Engineer: The target is a DUF3168 domain-containing protein from Alphaproteobacteria, possibly just one domain of it. The site is a face of beta strands and the loops beside them.

Target sequence: MTAFAASQLQQAVFSLLKADGALSGRVTGIYDEPPADARPPYVAFGEGQVADASVKDRAGATIRFDVQVWSGEASQMDAKEIMALVDQVLGGSTPPVPGFDVTEIRLQSATVVRQFSESGSLYRGRLSYSARVFKAA

Starting 65-residue minibinder: NPNRPPSREYLFSLIGDLMDDSAAAGDRETYFRARRIYKRLRRGEASREELYAEYRALQEAFMAR

Predicted structure:
């Protein structure tokens, strides 16, 4: 039941992010999987996770998905600004997913870490979101 | 592109996230297996293709719990 719903939710989330002018104008790209030559700053998805979240009389699942922000600036503020734009799009949204009732997307955690590369250091933001999905009546 | 491994930096980020998630879940077995993949990638002890396949299998097993 839930793998298809997770795929559809991720596509809906991707479409919302791409459609937002402030976010799209702030980054070089928004990717499902970033190409090896992606230039910061950019947004990418991490792996999705699906957990059973059936409630009493209703089959359902919690879908968790990560949005990553990659920044090449010397300060973590660039990554944080872009993370705020991502959350302005996604937090509290209810993107339509055909065949499913989907709850509001909720931010579960946001972190920024420094990641070293051969060309210098990068900042990587991780926004972890969740939503519940139930098969529509 | 499902046969093509992701970039080294992206793959590090995915494995690191599995380590964090498994630690938060108290799943020590998954944590140490993910950490071993991470170290092998850092040390160049196997191809990215092989290590990505190992990561995906571990991630799928973790999600099934």
């Amino acid at each position: 039941m839930t793998a298809f719903a997770a795929s559809q939710l991720q596509q809906a989330v991707f479409s919302l992010l791409k459609a937002d002018g402030a976010l799209s104008g702030r980054v070089t790209g928004i990717y499902d999987e970033p190409p090896a030559d992606a230039r910061p700053p950019y947004v990418a998805f991490g792996e999705g996770q699906v957990a059973d979240a059936s409630v009493k009389d209703r089959a359902g699942a919690t879908i968790r998905f990560d949005v990553q922000v990659w920044s090449g600036e010397a300060s973590q503020m660039d990554a944080k600004e872009i993370m705020a734009l991502v959350d302005q799009v996604l937090g509290g949204s209810t993107p339509p997913v055909p065949g499913f009732d989907v709850t509001e997307i909720r931010l579960q955690s946001a972190t920024v870490v420094r990641q070293f590369s051969e060309s210098g250091s990068l900042y990587r933001g991780r926004l972890s979101y969740s939503a519940r999905v139930f098969k529509a009546a | 592109n499902p046969n093509r491994p992701p970039s080294r930096e992206y793959l590090f980020s995915l494995i690191g996230d599995l380590m964090d998630d498994s630690a938060a879940a108290g799943d020590r077995e998954t944590y140490f297996r993910a950490r071993r993949i991470y170290k092998r990638l850092r040390r160049g002890e196997a191809s990215r293709e092989e290590l990505y396949a190992e990561y995906r299998a571990l991630q799928e097993a973790f999600m099934a719990r």

How do the two meet?

Analyst: The binder's helix 1 lays Y10, S13, L14, D17 and D21 across the site, with support from the preceding loop and helix 3. Every structure and outcome here is a computed prediction, unconfirmed by experiment.

Engineer: Each mutant is built on the best binder so far, the incumbent. Does L14->R show enhanced affinity over the start?

Analyst: No, predicted affinity is diminished. L14 rests against target G46 and E47, and the mutant has no reliable pose. Arginine might pair with that glutamate, but probably fits poorly over the flat glycine surface.

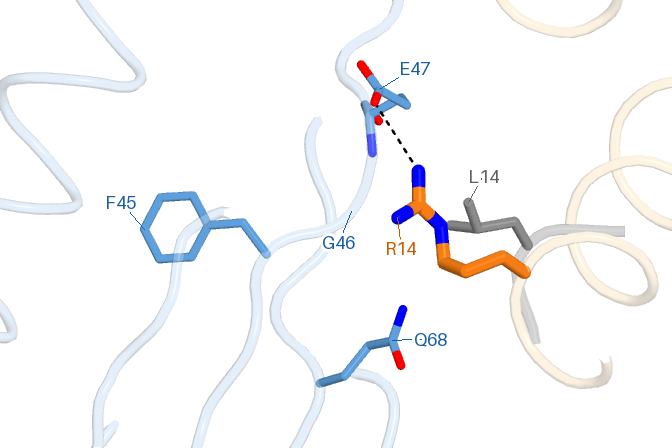
L14->R near target G46 and E47, with the old side chain gray, the new one orange and target residues blue. In every panel, a dashed line is a polar contact in that particular model; the description keeps to bonds found in a majority of the models.

Engineer: Give me a call on S7->P/Y10->W: keep, cut, or indifferent?

Analyst: Cut; predicted binding worsens sharply. Loop residue S7 touches target A36, while Y10 nestles against target E33, P34 and Q68 and hydrogen-bonds to the backbone of F45. The mutant cannot be placed confidently. Tryptophan may not fit, but either mutation could be responsible.

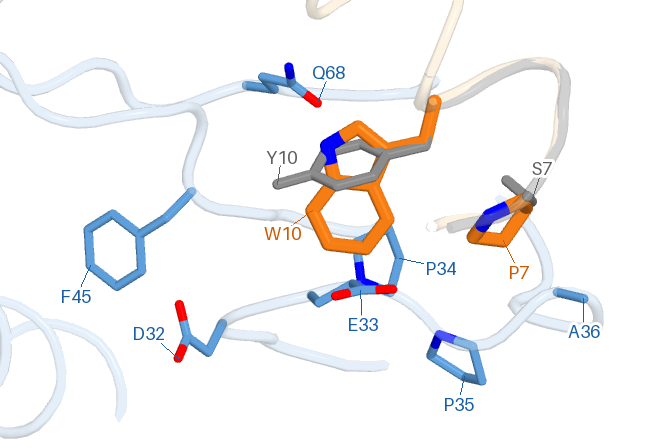
S7->P/Y10->W overlaid on the earlier pose, near target E33, P34, A36 and F45.

Engineer: Does Y10->F leave binding better or worse?

Analyst: Far worse in the prediction, with no dependable pose. Phenylalanine keeps the ring and drops only the hydroxyl, which suggests that the hydrogen bond to target F45 anchors the helix.

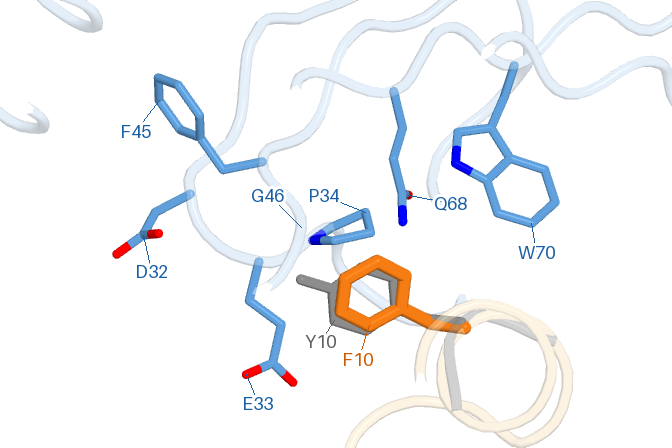
Y10->F overlaid on the earlier pose, near target P34, F45 and Q68.

Engineer: Does L14->D enhance affinity?

Analyst: No, modelled affinity is greatly diminished, and the pose is uncertain. Aspartate would replace leucine's nonpolar cover over target G46 with a negative charge, probably repelled by neighbouring E47.

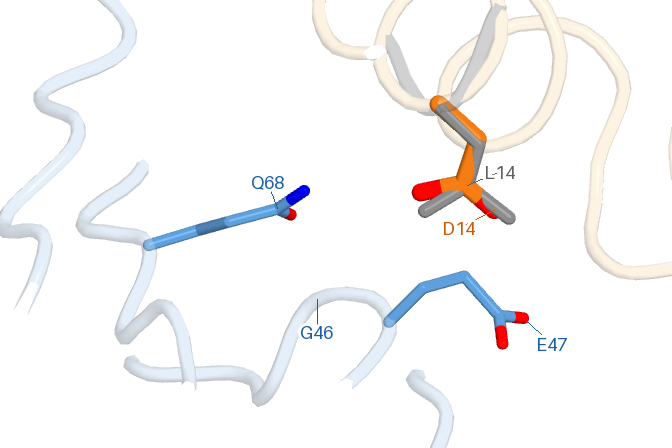
L14->D overlaid on the earlier pose, near target G46 and E47.

Engineer: Keep or cut D17->L/F62->G?

Analyst: Cut; computed binding falls steeply, with no clear pose. D17 forms salt bridges with target R124 and R126, which leucine cannot do. F62 has no steady target contact, but glycine could loosen helix 3, so the blame may be shared.

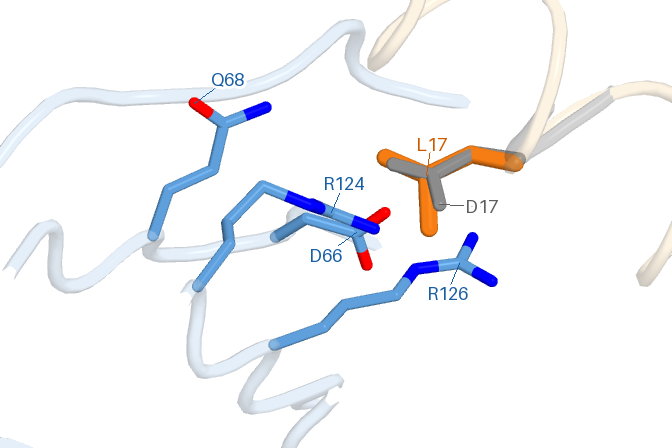
D17->L overlaid on the earlier pose, near target D66, R124 and R126.

Engineer: Is L14->M/K39->H better or worse than the incumbent?

Analyst: Much worse, as predicted, and its placement is unresolved. Flexible methionine may cover target G46 and E47 less snugly than leucine. K39, on helix 2, has no lasting target contact, though its mutation could affect the fold.

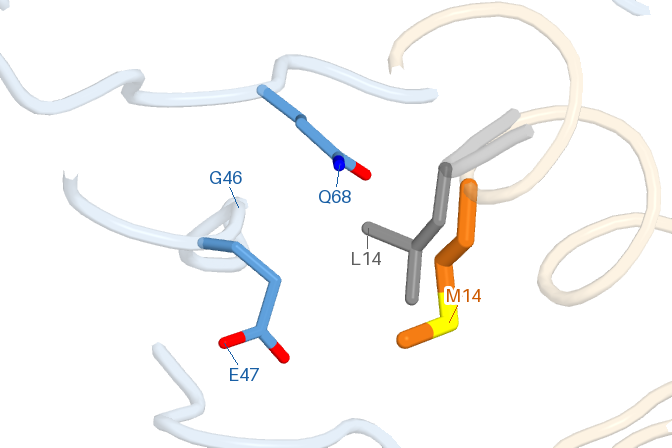
L14->M beside target G46, E47 and Q68.

Engineer: Is affinity enhanced with Y10->L?

Analyst: No, it is expected to drop heavily, and no trustworthy pose emerges. Leucine offers neither a ring for target P34 nor a hydroxyl for target F45, so hydrophobicity alone seems insufficient.

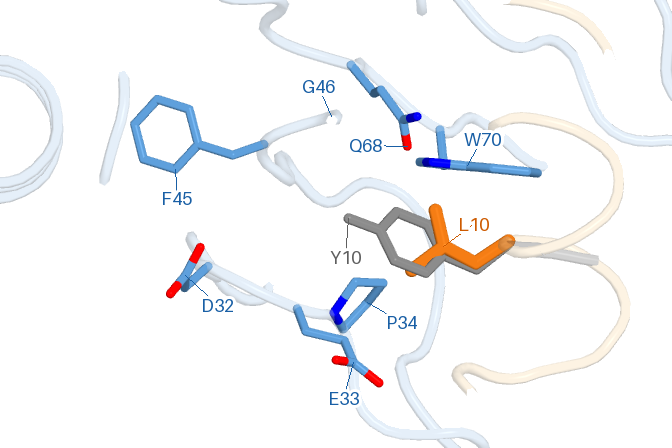
Y10->L overlaid on the earlier pose, near target E33, P34 and F45.

Engineer: What's your call on Q59->R?

Analyst: Keep; predicted binding improves greatly, making this the incumbent. On helix 3, Q59 only grazes target E47, whereas arginine lies against it, plausibly helped by length and opposite charge, despite nearby target R126. Binder Y55 gains a hydrogen bond to that glutamate, and binder E9 trades a backbone hydrogen bond to target Q115 for contact with target W70.

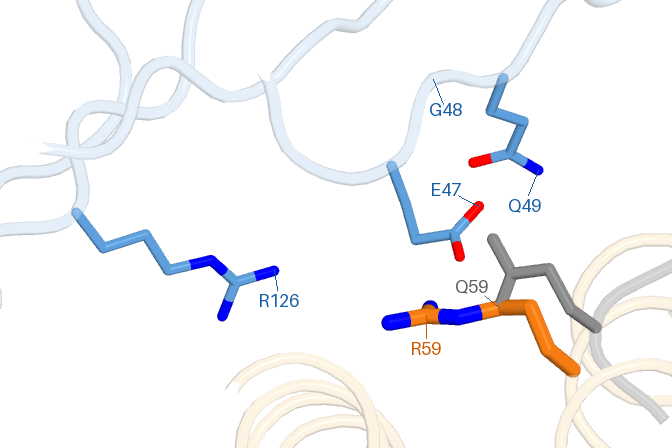
Q59->R beside target E47, Q49 and R126.

Engineer: Tell me whether E9->S/S13->F binds better or worse.

Analyst: Far worse, by prediction, with no settled pose. Both original residues touch target W70, and S13 also meets target R124 and hydrogen-bonds to target Q68. Phenylalanine probably crowds that space, though shortening E9 may contribute.

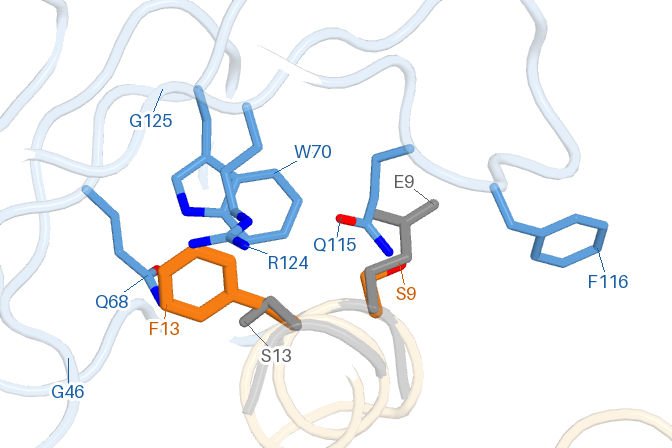
E9->S/S13->F overlaid on the earlier pose, near target Q68, W70 and R124.

Engineer: Does R8->F/F12->V show enhanced affinity?

Analyst: No, computed affinity is much diminished, and the pose is doubtful. In the incumbent's helix 1, R8 forms a salt bridge with target E118, while F12 merely brushes target Q115. The lost charge is the likelier cause, but this pair cannot establish that.

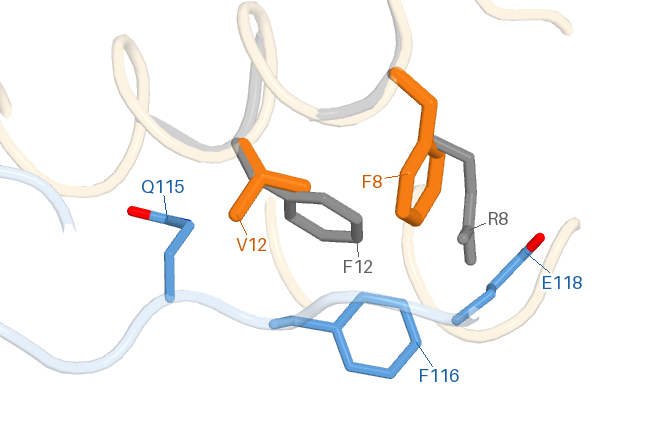
R8->F/F12->V overlaid on the earlier pose, near target Q115, F116 and E118.

Engineer: Keep, cut, or indifferent on Y55->Q?

Analyst: Indifferent; predicted binding is about flat, so Y55 stays. Glutamine loses the packing against target E47 but keeps the hydrogen bond, suggesting the ring is dispensable. Shifts elsewhere may compensate, including a new hydrogen bond from binder Y52 to target E33.

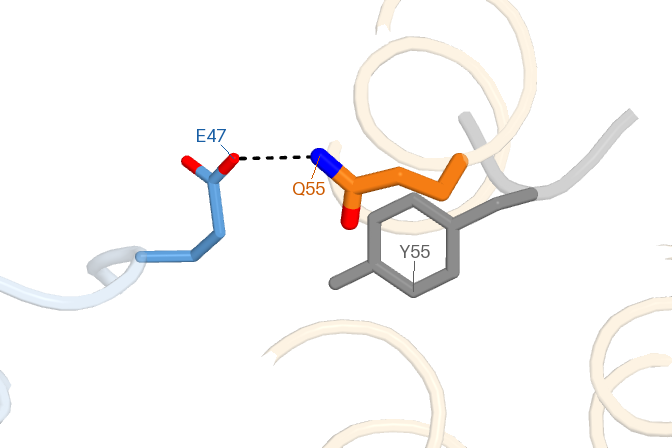
Y55->Q beside target E47.

Engineer: Better or worse with Y10->R?

Analyst: Far worse in the model, without a credible pose. Arginine can donate hydrogen bonds, but apparently cannot reproduce tyrosine's rigid reach past target P34 to the backbone of F45.

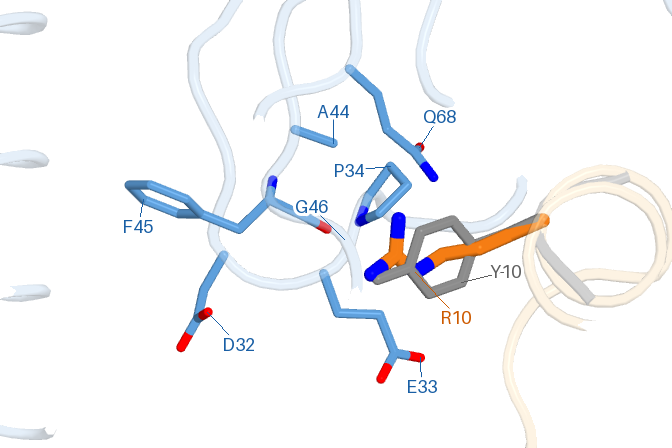
Y10->R overlaid on the earlier pose, near target E33, P34 and F45.

Engineer: Does F12->M/M63->Q enhance affinity over the incumbent?

Analyst: Yes, predicted affinity is enhanced, and both mutations carry forward. M12 skims target F116 as well as Q115. On helix 3, Q63 leans on target Q49 as methionine does, and its amide may suit that polar neighbour. Binder E9 loses contact with target W70. These small shifts don't show which mutation helps.

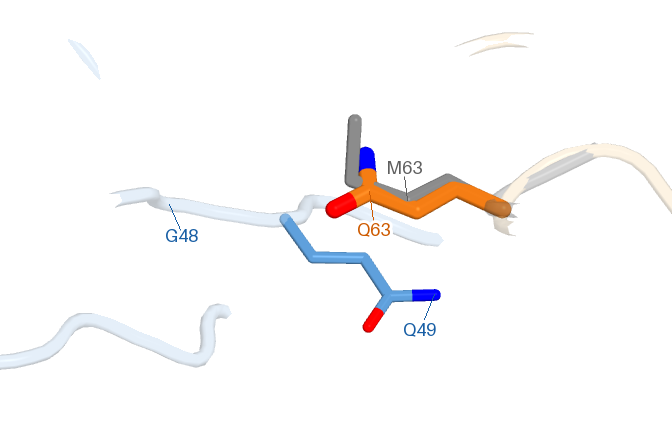
M63->Q beside target G48 and Q49.

Engineer: Give me a call on Y55->F/R56->K.

Analyst: Cut; modelled binding worsens. Target E47 loses its hydrogen bond from Y55 and its salt bridge from R56: phenylalanine hardly reaches it, and lysine makes no steady contact. Binder R59 gains a salt bridge to it and escapes target R126, but apparently that is not enough.

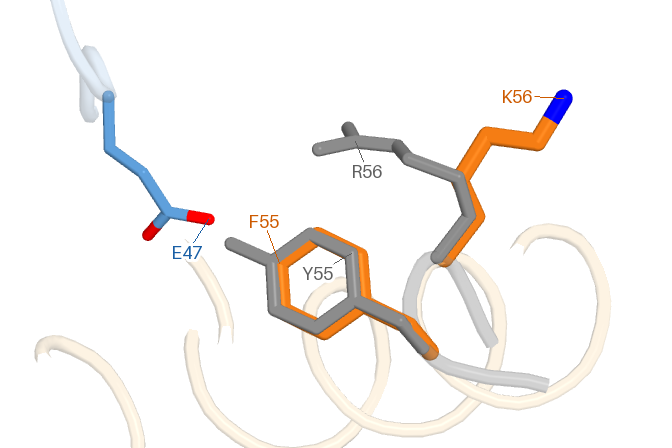
Y55->F/R56->K beside target E47.

Engineer: Does S7->I leave binding better or worse?

Analyst: Better, as predicted, so it joins the incumbent. Serine touches only target A36, while isoleucine also reaches P34, plausibly a better match for that nonpolar loop patch. Binder P6 and E9 pick up target E33 and W70 respectively, while binder S13 loses contact with target R124.

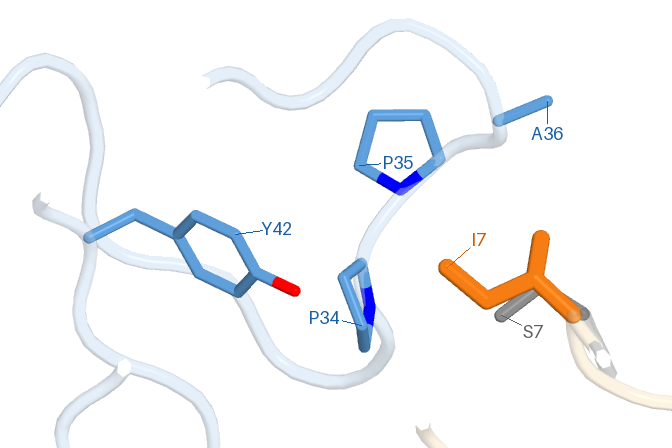
S7->I beside target P34, P35 and A36.

Engineer: Does R8->I show enhanced affinity?

Analyst: No, expected affinity is sharply diminished, with no reliable placement. Isoleucine cannot pair with target E118, and as a lone mutation it strengthens the inference that this salt bridge matters.

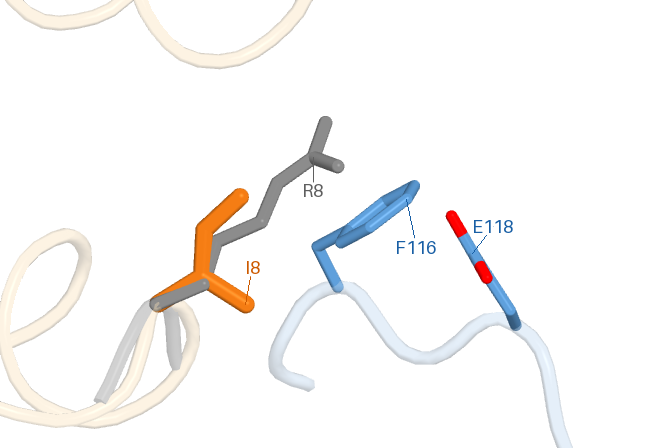
R8->I overlaid on the earlier pose, near target F116 and E118.

Engineer: Keep or cut D21->N?

Analyst: Cut; predicted binding is far weaker and the pose uncertain. Asparagine is about the same size but cannot keep the salt bridge to target R126, so the charge itself seems important.

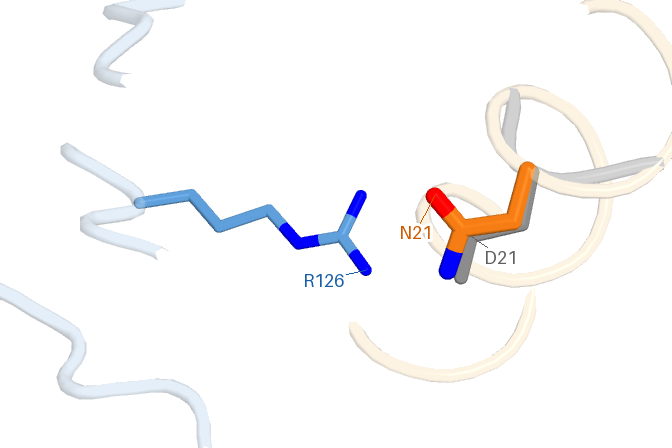
D21->N overlaid on the earlier pose, near target R126.

Engineer: Is I7->P/Q63->M better or worse?

Analyst: Worse, by computation. Proline keeps target A36 but trades P34 for E33 and P35. Methionine still touches target Q49, but the hydrogen bond that the incumbent's Q63 backbone makes to it disappears. Either change could explain the decline.

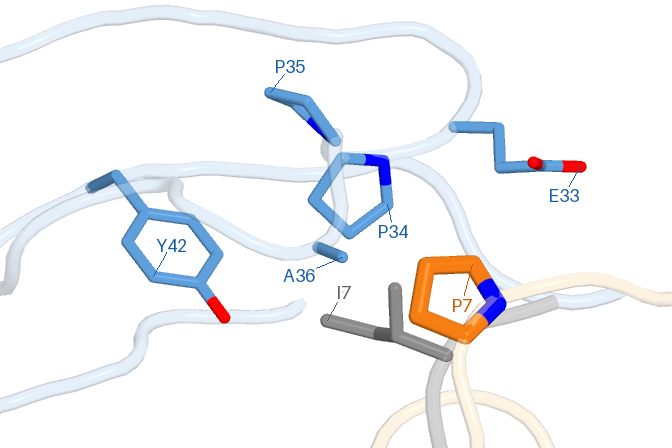
I7->P beside target E33, P34, P35 and A36.

Engineer: Which design ranks best overall?

Analyst: The one carrying S7->I/F12->M/Q59->R/M63->Q, with a confident interface and far better predicted binding than the start.

Its sequence: NPNRPPIREYLMSLIGDLMDDSAAAGDRETYFRARRIYKRLRRGEASREELYAEYRALREAFQAR

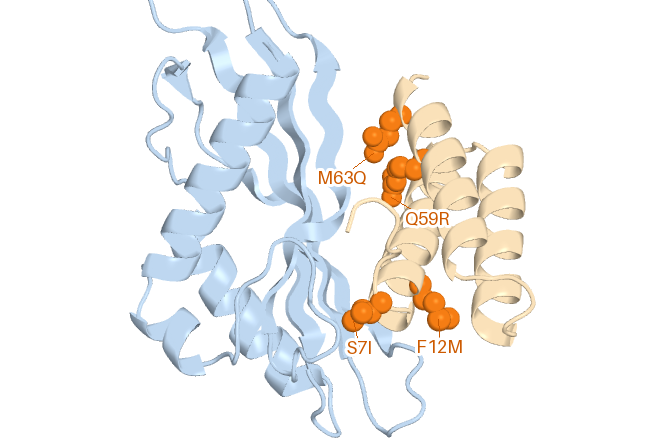
The final complex, target pale blue and binder pale orange, with side chains that differ from the start as orange spheres.

Engineer: What does this target want from a binder?

Analyst: On helix 1, the predictions favor tyrosine at 10 to reach the target's F45 backbone, leucine at 14 over target G46, and probably a small polar residue at 13. Complementary charges flank these: R8 for target E118, D21 for target R126 and, less certainly, D17 for target R124 and R126.

On helix 3, they favor surrounding target E47 with arginine at 59, a hydrogen-bonding side chain at 55 and probably arginine at 56. Isoleucine suits loop position 7, while M12 and Q63 are supported only as a pair. They argue against replacing Y10, putting a charge at 14, or neutralizing R8 or D21.